Nanobody design against a bacterial YcfA family protein

The target is a bacterial protein of the YcfA family, or possibly one domain of it. Its sequence is: MPRRKDDIEQGLRRKGFKQREGDHHYFIYWNLNGEKTAVFTKTSHTPKMRDIPDNLLGLMARQCRLNKADFLNLVDCPLSREEFERRLAQT

The site centers on a target loop holding Asn31, Lys36, Thr37, Ala38 and Val39. Around it lie the strand residues Tyr26, Ile28, Phe40 and Lys42, the loop residues Arg20 and Arg65, and a helix bearing Glu85, Leu88 and Ala89.

The binder is a 125-residue nanobody, numbered sequentially and not by an antibody scheme. It starts as: QVQLQESGGGLVQPGGSLRLSCAASGLTISTYVMGWFRQAPGKEREFVAMIGPDAGGTDYADSVKGRFTISRDNGKNTVYLQMDSLKPEDTAVYYCAATRRIFGGVYGLRSYGSWGQGTQVTVSS

Structure prediction before any mutation:
Amino acid sequence: MPRRKDDIEQGLRRKGFKQREGDHHYFIYWNLNGEKTAVFTKTSHTPKMRDIPDNLLGLMARQCRLNKADFLNLVDCPLSREEFERRLAQT
Amino acid sequence: QVQLQESGGGLVQPGGSLRLSCAASGLTISTYVMGWFRQAPGKEREFVAMIGPDAGGTDYADSVKGRFTISRDNGKNTVYLQMDSLKPEDTAVYYCAATRRIFGGVYGLRSYGSWGQGTQVTVSS
């Protein structure tokens, strides 16, 4: 199911991702120690794309080392930053 | 048993190019964050470039962005740093580093547990 790009981006920012501009909107995860990590994902610059299609949500999830359900839980709030980092430490 | 061996350093004129190689043994580079760092005389070791594991992306220090390219050849278990448009300020010993800690601070030194011995790059007329 597609999701609104703005909602996904806001969720990422809420969960410790900082936005950086390039050929895409890049979201780089900064861990709970305030350190910039190797975990990042991106969204399109294209203003016409208001929704992120399901296949791209899957790609974003893999870039964050999550399955899609856990990625959506991260951006939709139920999965905390602490739990996200715990799962990253186990991989 | 982990070993990282850099090669490809040398003397080059400003505007020139070099390709550094980092051959790894005792680890499989595709599962690691691989990084390049450099240390100029009298300065602290600083981040240059990193490449994440699997389909992970790349990132660069602002001072080299657009000029340097990190890549990997998983079949040769080797990471490369292509350095173009070299400047005298790029003169340094270049170090390859590896970590599995993708969620640690990979832009600073402390997350990297494996290091090469370095290769000298000198950019001078």

Its CDR3 initially lies along the target loop, while in CDR2 Asp54 pairs with target Arg65 and Asp59 with target Arg20 and Lys36. All structures and binding effects here are computed, and none is measured. Each candidate carries mutations in the binder and is compared with its parent, the best design so far.

The first candidate has alanine in place of Pro53, glutamate in place of Asp59 and methionine in place of Ile102. Predicted affinity falls sharply, and no reliable pose emerges. In the parent, Pro53 grazes target Arg65, Asp59 makes its salt bridges, and Ile102 packs against target Val39 and Arg65. Longer side chains at 59 and 102 may fit poorly, but the effects cannot be separated.

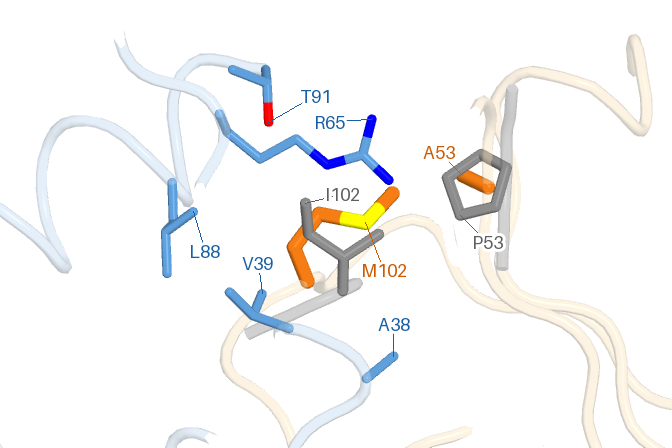
Methionine in place of Ile102 and alanine in place of Pro53, with old side chains gray, new ones orange, and target residues including Val39 and Arg65 blue. The close-ups each come from a single predicted structure, whose polar contacts are dashed; the description keeps to bonds found in a majority of the models.

Leucine in place of Pro53, with serine in place of Asp59, is disfavored by the calculation. The pose is again uncertain. Serine lacks the charge to pair with target Arg20 and Lys36, and losing proline may loosen CDR2, so either could be responsible.

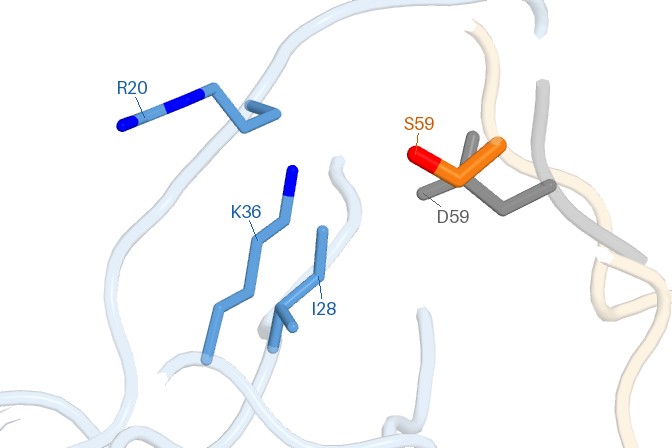
Serine in place of Asp59, near target Arg20, Ile28 and Lys36.

With phenylalanine in place of Gly57 and leucine in place of Phe103, predicted affinity rises greatly. Gly57 only brushes target Phe40, whereas the new ring packs against Ile28, Ala38 and Phe40, plausibly covering a nonpolar patch. Leu103 keeps the backbone hydrogen bond to target Asn31 and the contact with Leu88, exchanging Ala89 for Tyr29 and Glu85. Binder Asp59 loses its bridge to target Arg20. Neither mutation can be credited alone, and both pass into the new parent.

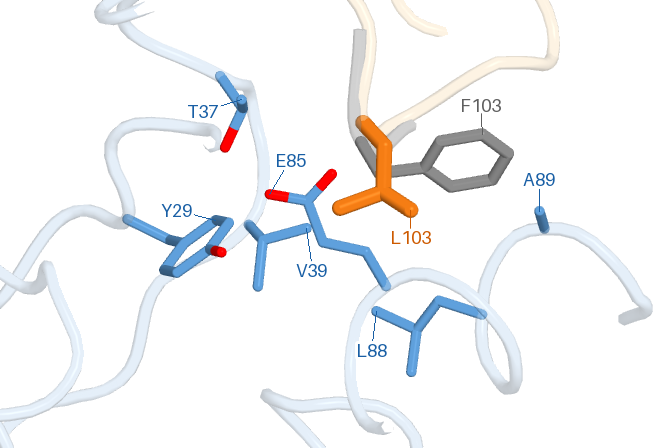
Leucine in place of Phe103, among target Tyr29, Glu85, Leu88 and Ala89.

Leucine in place of Gly104, in CDR3, is favored by the calculation and is carried forward. Like the glycine, it only skims target Asn31 and Lys36 through Ala38, so its own contacts do not explain the gain. Binder Phe57 now also reaches target Tyr26, which suggests a small shift in seating.

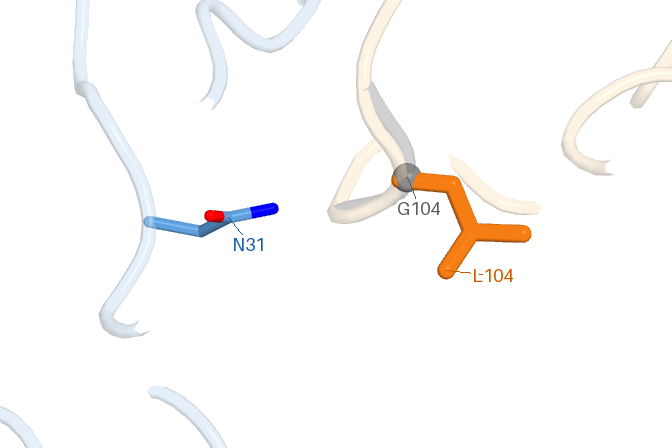
Leucine in place of Gly104, beside target Asn31.

Valine in place of Ile102 leaves predicted affinity about level, and the parent stays. Valine retains the main-chain hydrogen bond with target Ala38 and the packing on Val39 and Arg65, while binder Tyr107 gains a hydrogen bond to target Lys36. Isoleucine's extra carbon appears dispensable.

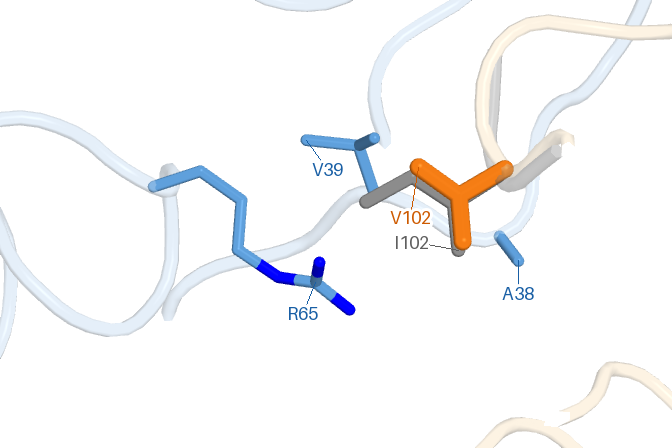
Valine in place of Ile102, against target Ala38, Val39 and Arg65.

Serine in place of Ala55 makes little difference to the calculation and is not kept. Alanine sits at the fringe of target Tyr26 and Phe40, and serine just grazes Phe40 without finding a partner for its hydroxyl.

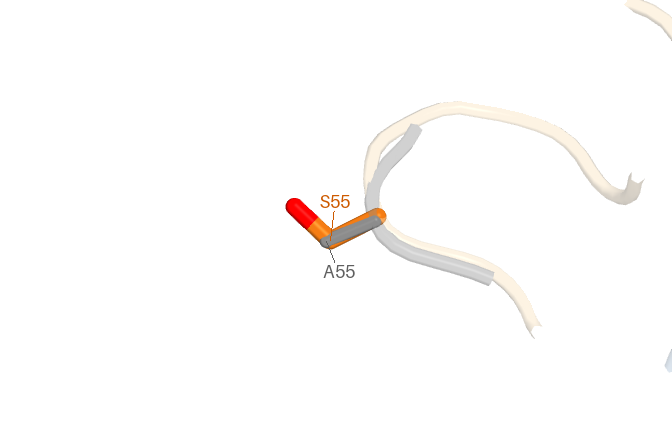
Serine in place of Ala55, with no target residue close enough to draw.

Alanine in place of Val106 brings a steep fall in predicted affinity. The main-chain hydrogen bond with target Lys36 survives, but packing on Lys36 and Thr37 disappears, leaving Ala38. Binder Asp59 regains target Arg20, and binder Val33 and Met50 touch target Ala38, without making up the loss. Valine's branched side chain probably fills space that a methyl group cannot.

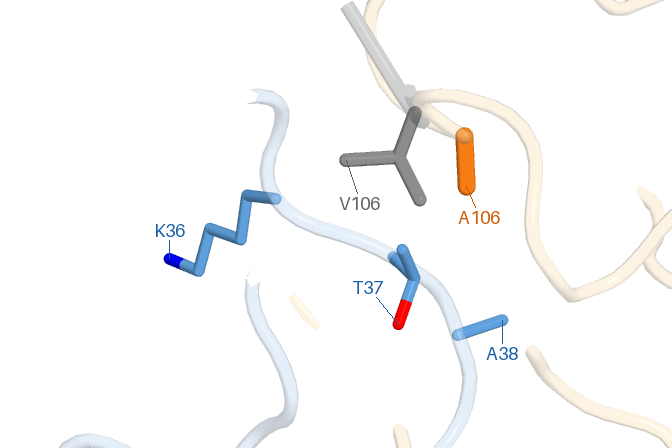
Alanine in place of Val106, along target Lys36, Thr37 and Ala38.

Tyrosine in place of Phe57, together with asparagine in place of Ile102, is strongly disfavored by the calculation, which finds no dependable pose. The parent's Phe57 lies against target Arg20, Tyr26, Ile28, Ala38 and Phe40, and its Ile102 against Val39 and Arg65. Both mutations put polar groups into packed surroundings, though their separate costs are unknown.

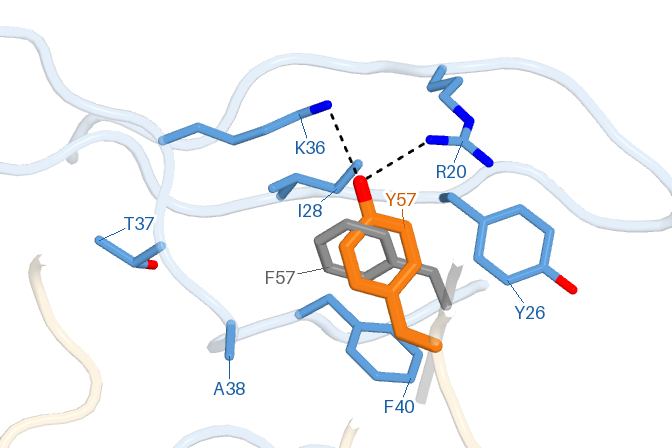
Tyrosine in place of Phe57, near target Tyr26, Ile28, Ala38 and Phe40.

Predicted affinity falls with tryptophan in place of Tyr107. The larger ring still rests on target Lys36 and adds Trp30, but binder Phe57 loses target Tyr26. Extra bulk in CDR3 may disturb the fit of CDR2.

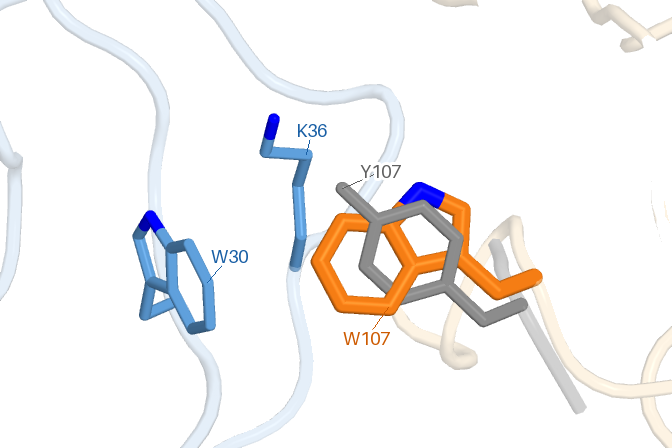
Tryptophan in place of Tyr107, beside target Trp30 and Lys36.

Methionine in place of Gly56 and glycine in place of Asp59 are heavily disfavored as a pair. Gly56 lightly touches target Tyr26 and Phe40, and methionine manages only a graze of Tyr26. Gly59 gives up the salt bridge to target Lys36, and binder Phe57 loses target Tyr26. Both the missing charge and the added bulk may contribute.

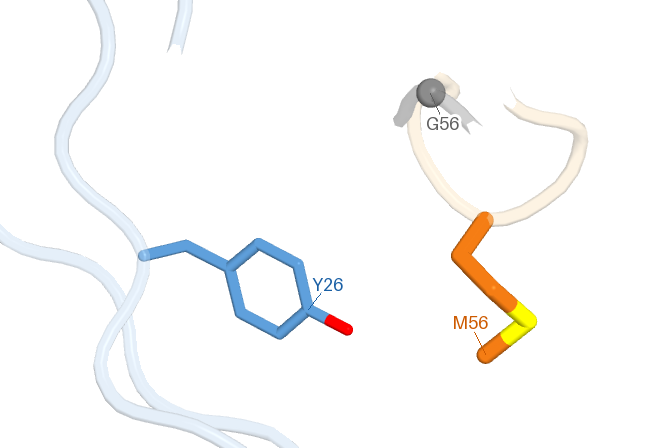
Methionine in place of Gly56 near target Tyr26, with the old binder laid onto the new pose.

For aspartate in place of Gly56, predicted affinity falls. Unlike glycine, it packs on target Phe40 and forms a salt bridge with Lys42, yet binder Phe57 trades target Tyr26 for Thr37. Glycine may permit a loop shape that is worth more than the new contacts.

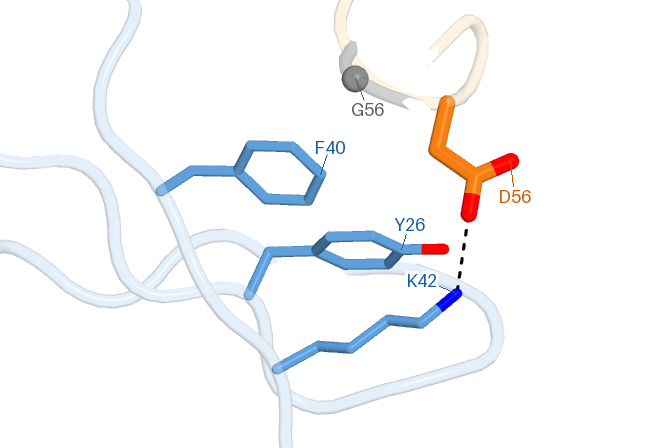
Aspartate in place of Gly56 near target Tyr26, Phe40 and Lys42, with the old binder laid onto the new pose.

The calculation disfavors isoleucine in place of Gly56 combined with tyrosine in place of Ile102. Ile56 packs on target Phe40, but binder Phe57 once more leaves target Tyr26. Tyr102 holds the main-chain bond with target Ala38 and the contact with Arg65, while losing Val39. Either mutation could account for the result.

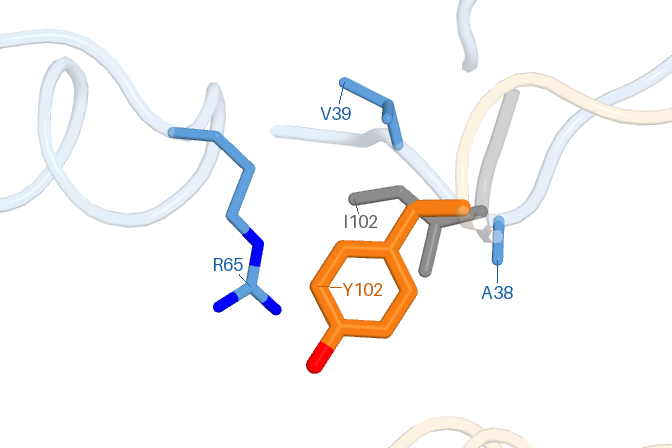
Tyrosine in place of Ile102, by target Ala38, Val39 and Arg65.

Asparagine in place of Phe57, with isoleucine in place of Leu103, comes out about even in the calculation, so the parent stands. Asn57 gives up most of the ring's packing but keeps target Phe40 and hydrogen bonds to the backbone of Ala38. Ile103 retains leucine's contacts and adds target Ala89. The changes may offset each other, and an aromatic ring at 57 is evidently not the only option.

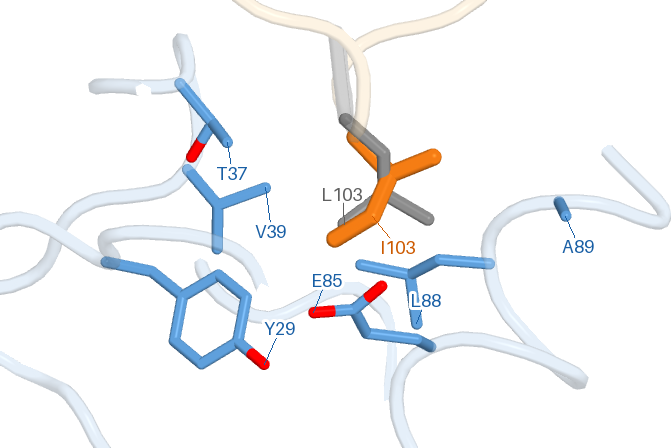
Isoleucine in place of Leu103, among target Tyr29, Glu85, Leu88 and Ala89.

Serine in place of Val106 is strongly disfavored by the calculation, and no trustworthy pose remains. Valine packs along target Lys36, Thr37 and Ala38, and a small polar side chain presumably cannot replace that surface, in keeping with the alanine result.

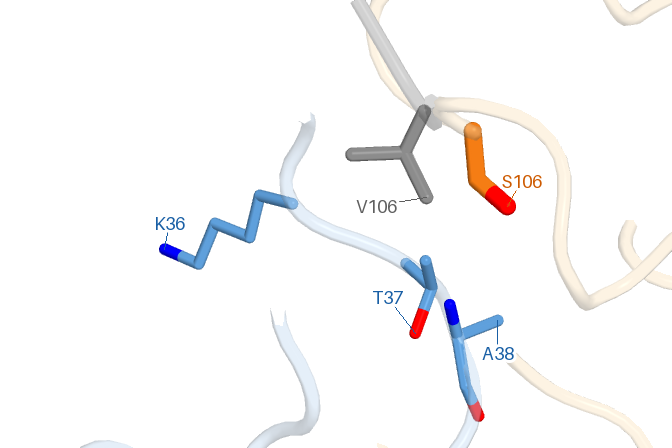
Serine in place of Val106, near target Lys36, Thr37 and Ala38.

With aspartate in place of Ala55, phenylalanine in place of Leu103 and isoleucine in place of Val106, predicted affinity rises, making this candidate the parent. Asp55 stays peripheral, approaching target Lys42 without a salt bridge. Phe103 restores the starting contacts with target Leu88 and Ala89, giving up Tyr29 and Glu85. Ile106 keeps valine's contacts and may fill the space more fully, although no one mutation is isolated.

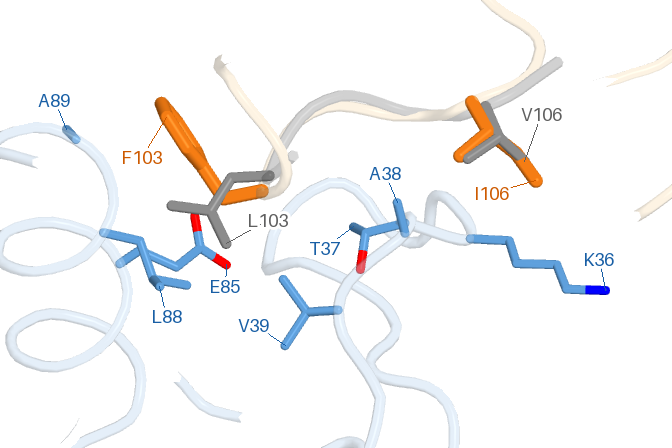
Phenylalanine in place of Leu103 and isoleucine in place of Val106, with target Lys36 through Val39, Leu88 and Ala89.

Valine in place of Ile29, asparagine in place of Thr31 and valine in place of Ile102 leave predicted affinity essentially unchanged, and none is kept. The CDR1 positions, 29 and 31, make no lasting contact with the target before or after. Val102 again reproduces isoleucine's contacts.

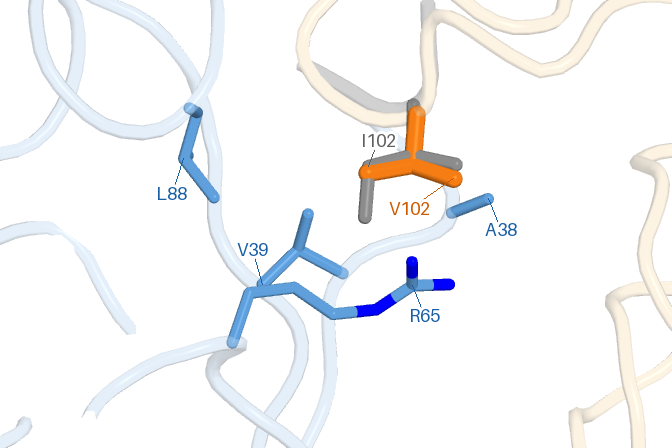
Valine in place of Ile102, with target Ala38, Val39, Arg65 and Leu88.

The best design overall differs from the start by Asp55, Phe57, Leu104 and Ile106. The calculation favors it by a wide margin over the start and models its interface with confidence. Its sequence is: QVQLQESGGGLVQPGGSLRLSCAASGLTISTYVMGWFRQAPGKEREFVAMIGPDDGFTDYADSVKGRFTISRDNGKNTVYLQMDSLKPEDTAVYYCAATRRIFLGIYGLRSYGSWGQGTQVTVSS

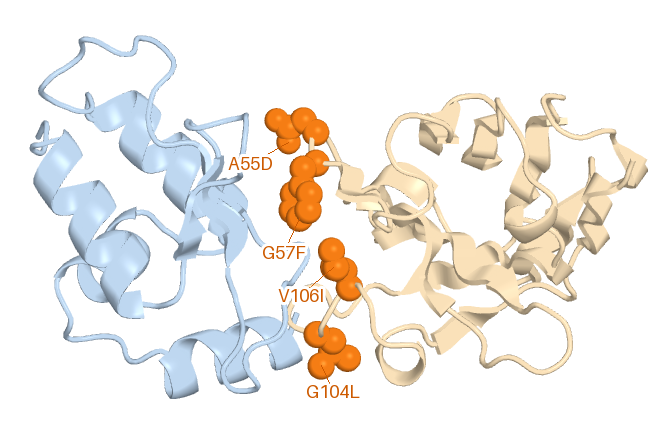
The final complex, with the target pale blue, the binder pale orange, and side chains that differ from the start as orange spheres.

The predictions favor a CDR3 held to the target loop by backbone hydrogen bonds, from binder 102 to Ala38, 103 to Asn31 and 106 to Lys36. Branched nonpolar side chains suit this stretch: isoleucine or valine at 102 against target Val39 and Arg65, and at 106 along target Lys36 through Ala38. Position 103 accepts phenylalanine, leucine or isoleucine against target Leu88. Leucine is preferred to glycine at 104, and tyrosine to tryptophan at 107.

In CDR2, the predictions favor Phe57 over the target patch of Tyr26, Ile28 and Phe40, though asparagine is comparable when paired with Ile103. Asp59 appears worth keeping for its salt bridge to target Lys36, as does Pro53, although neither is changed alone. The clearest things to avoid are alanine or serine at 106 and replacement of Gly56, where even a new salt bridge comes with lower predicted affinity.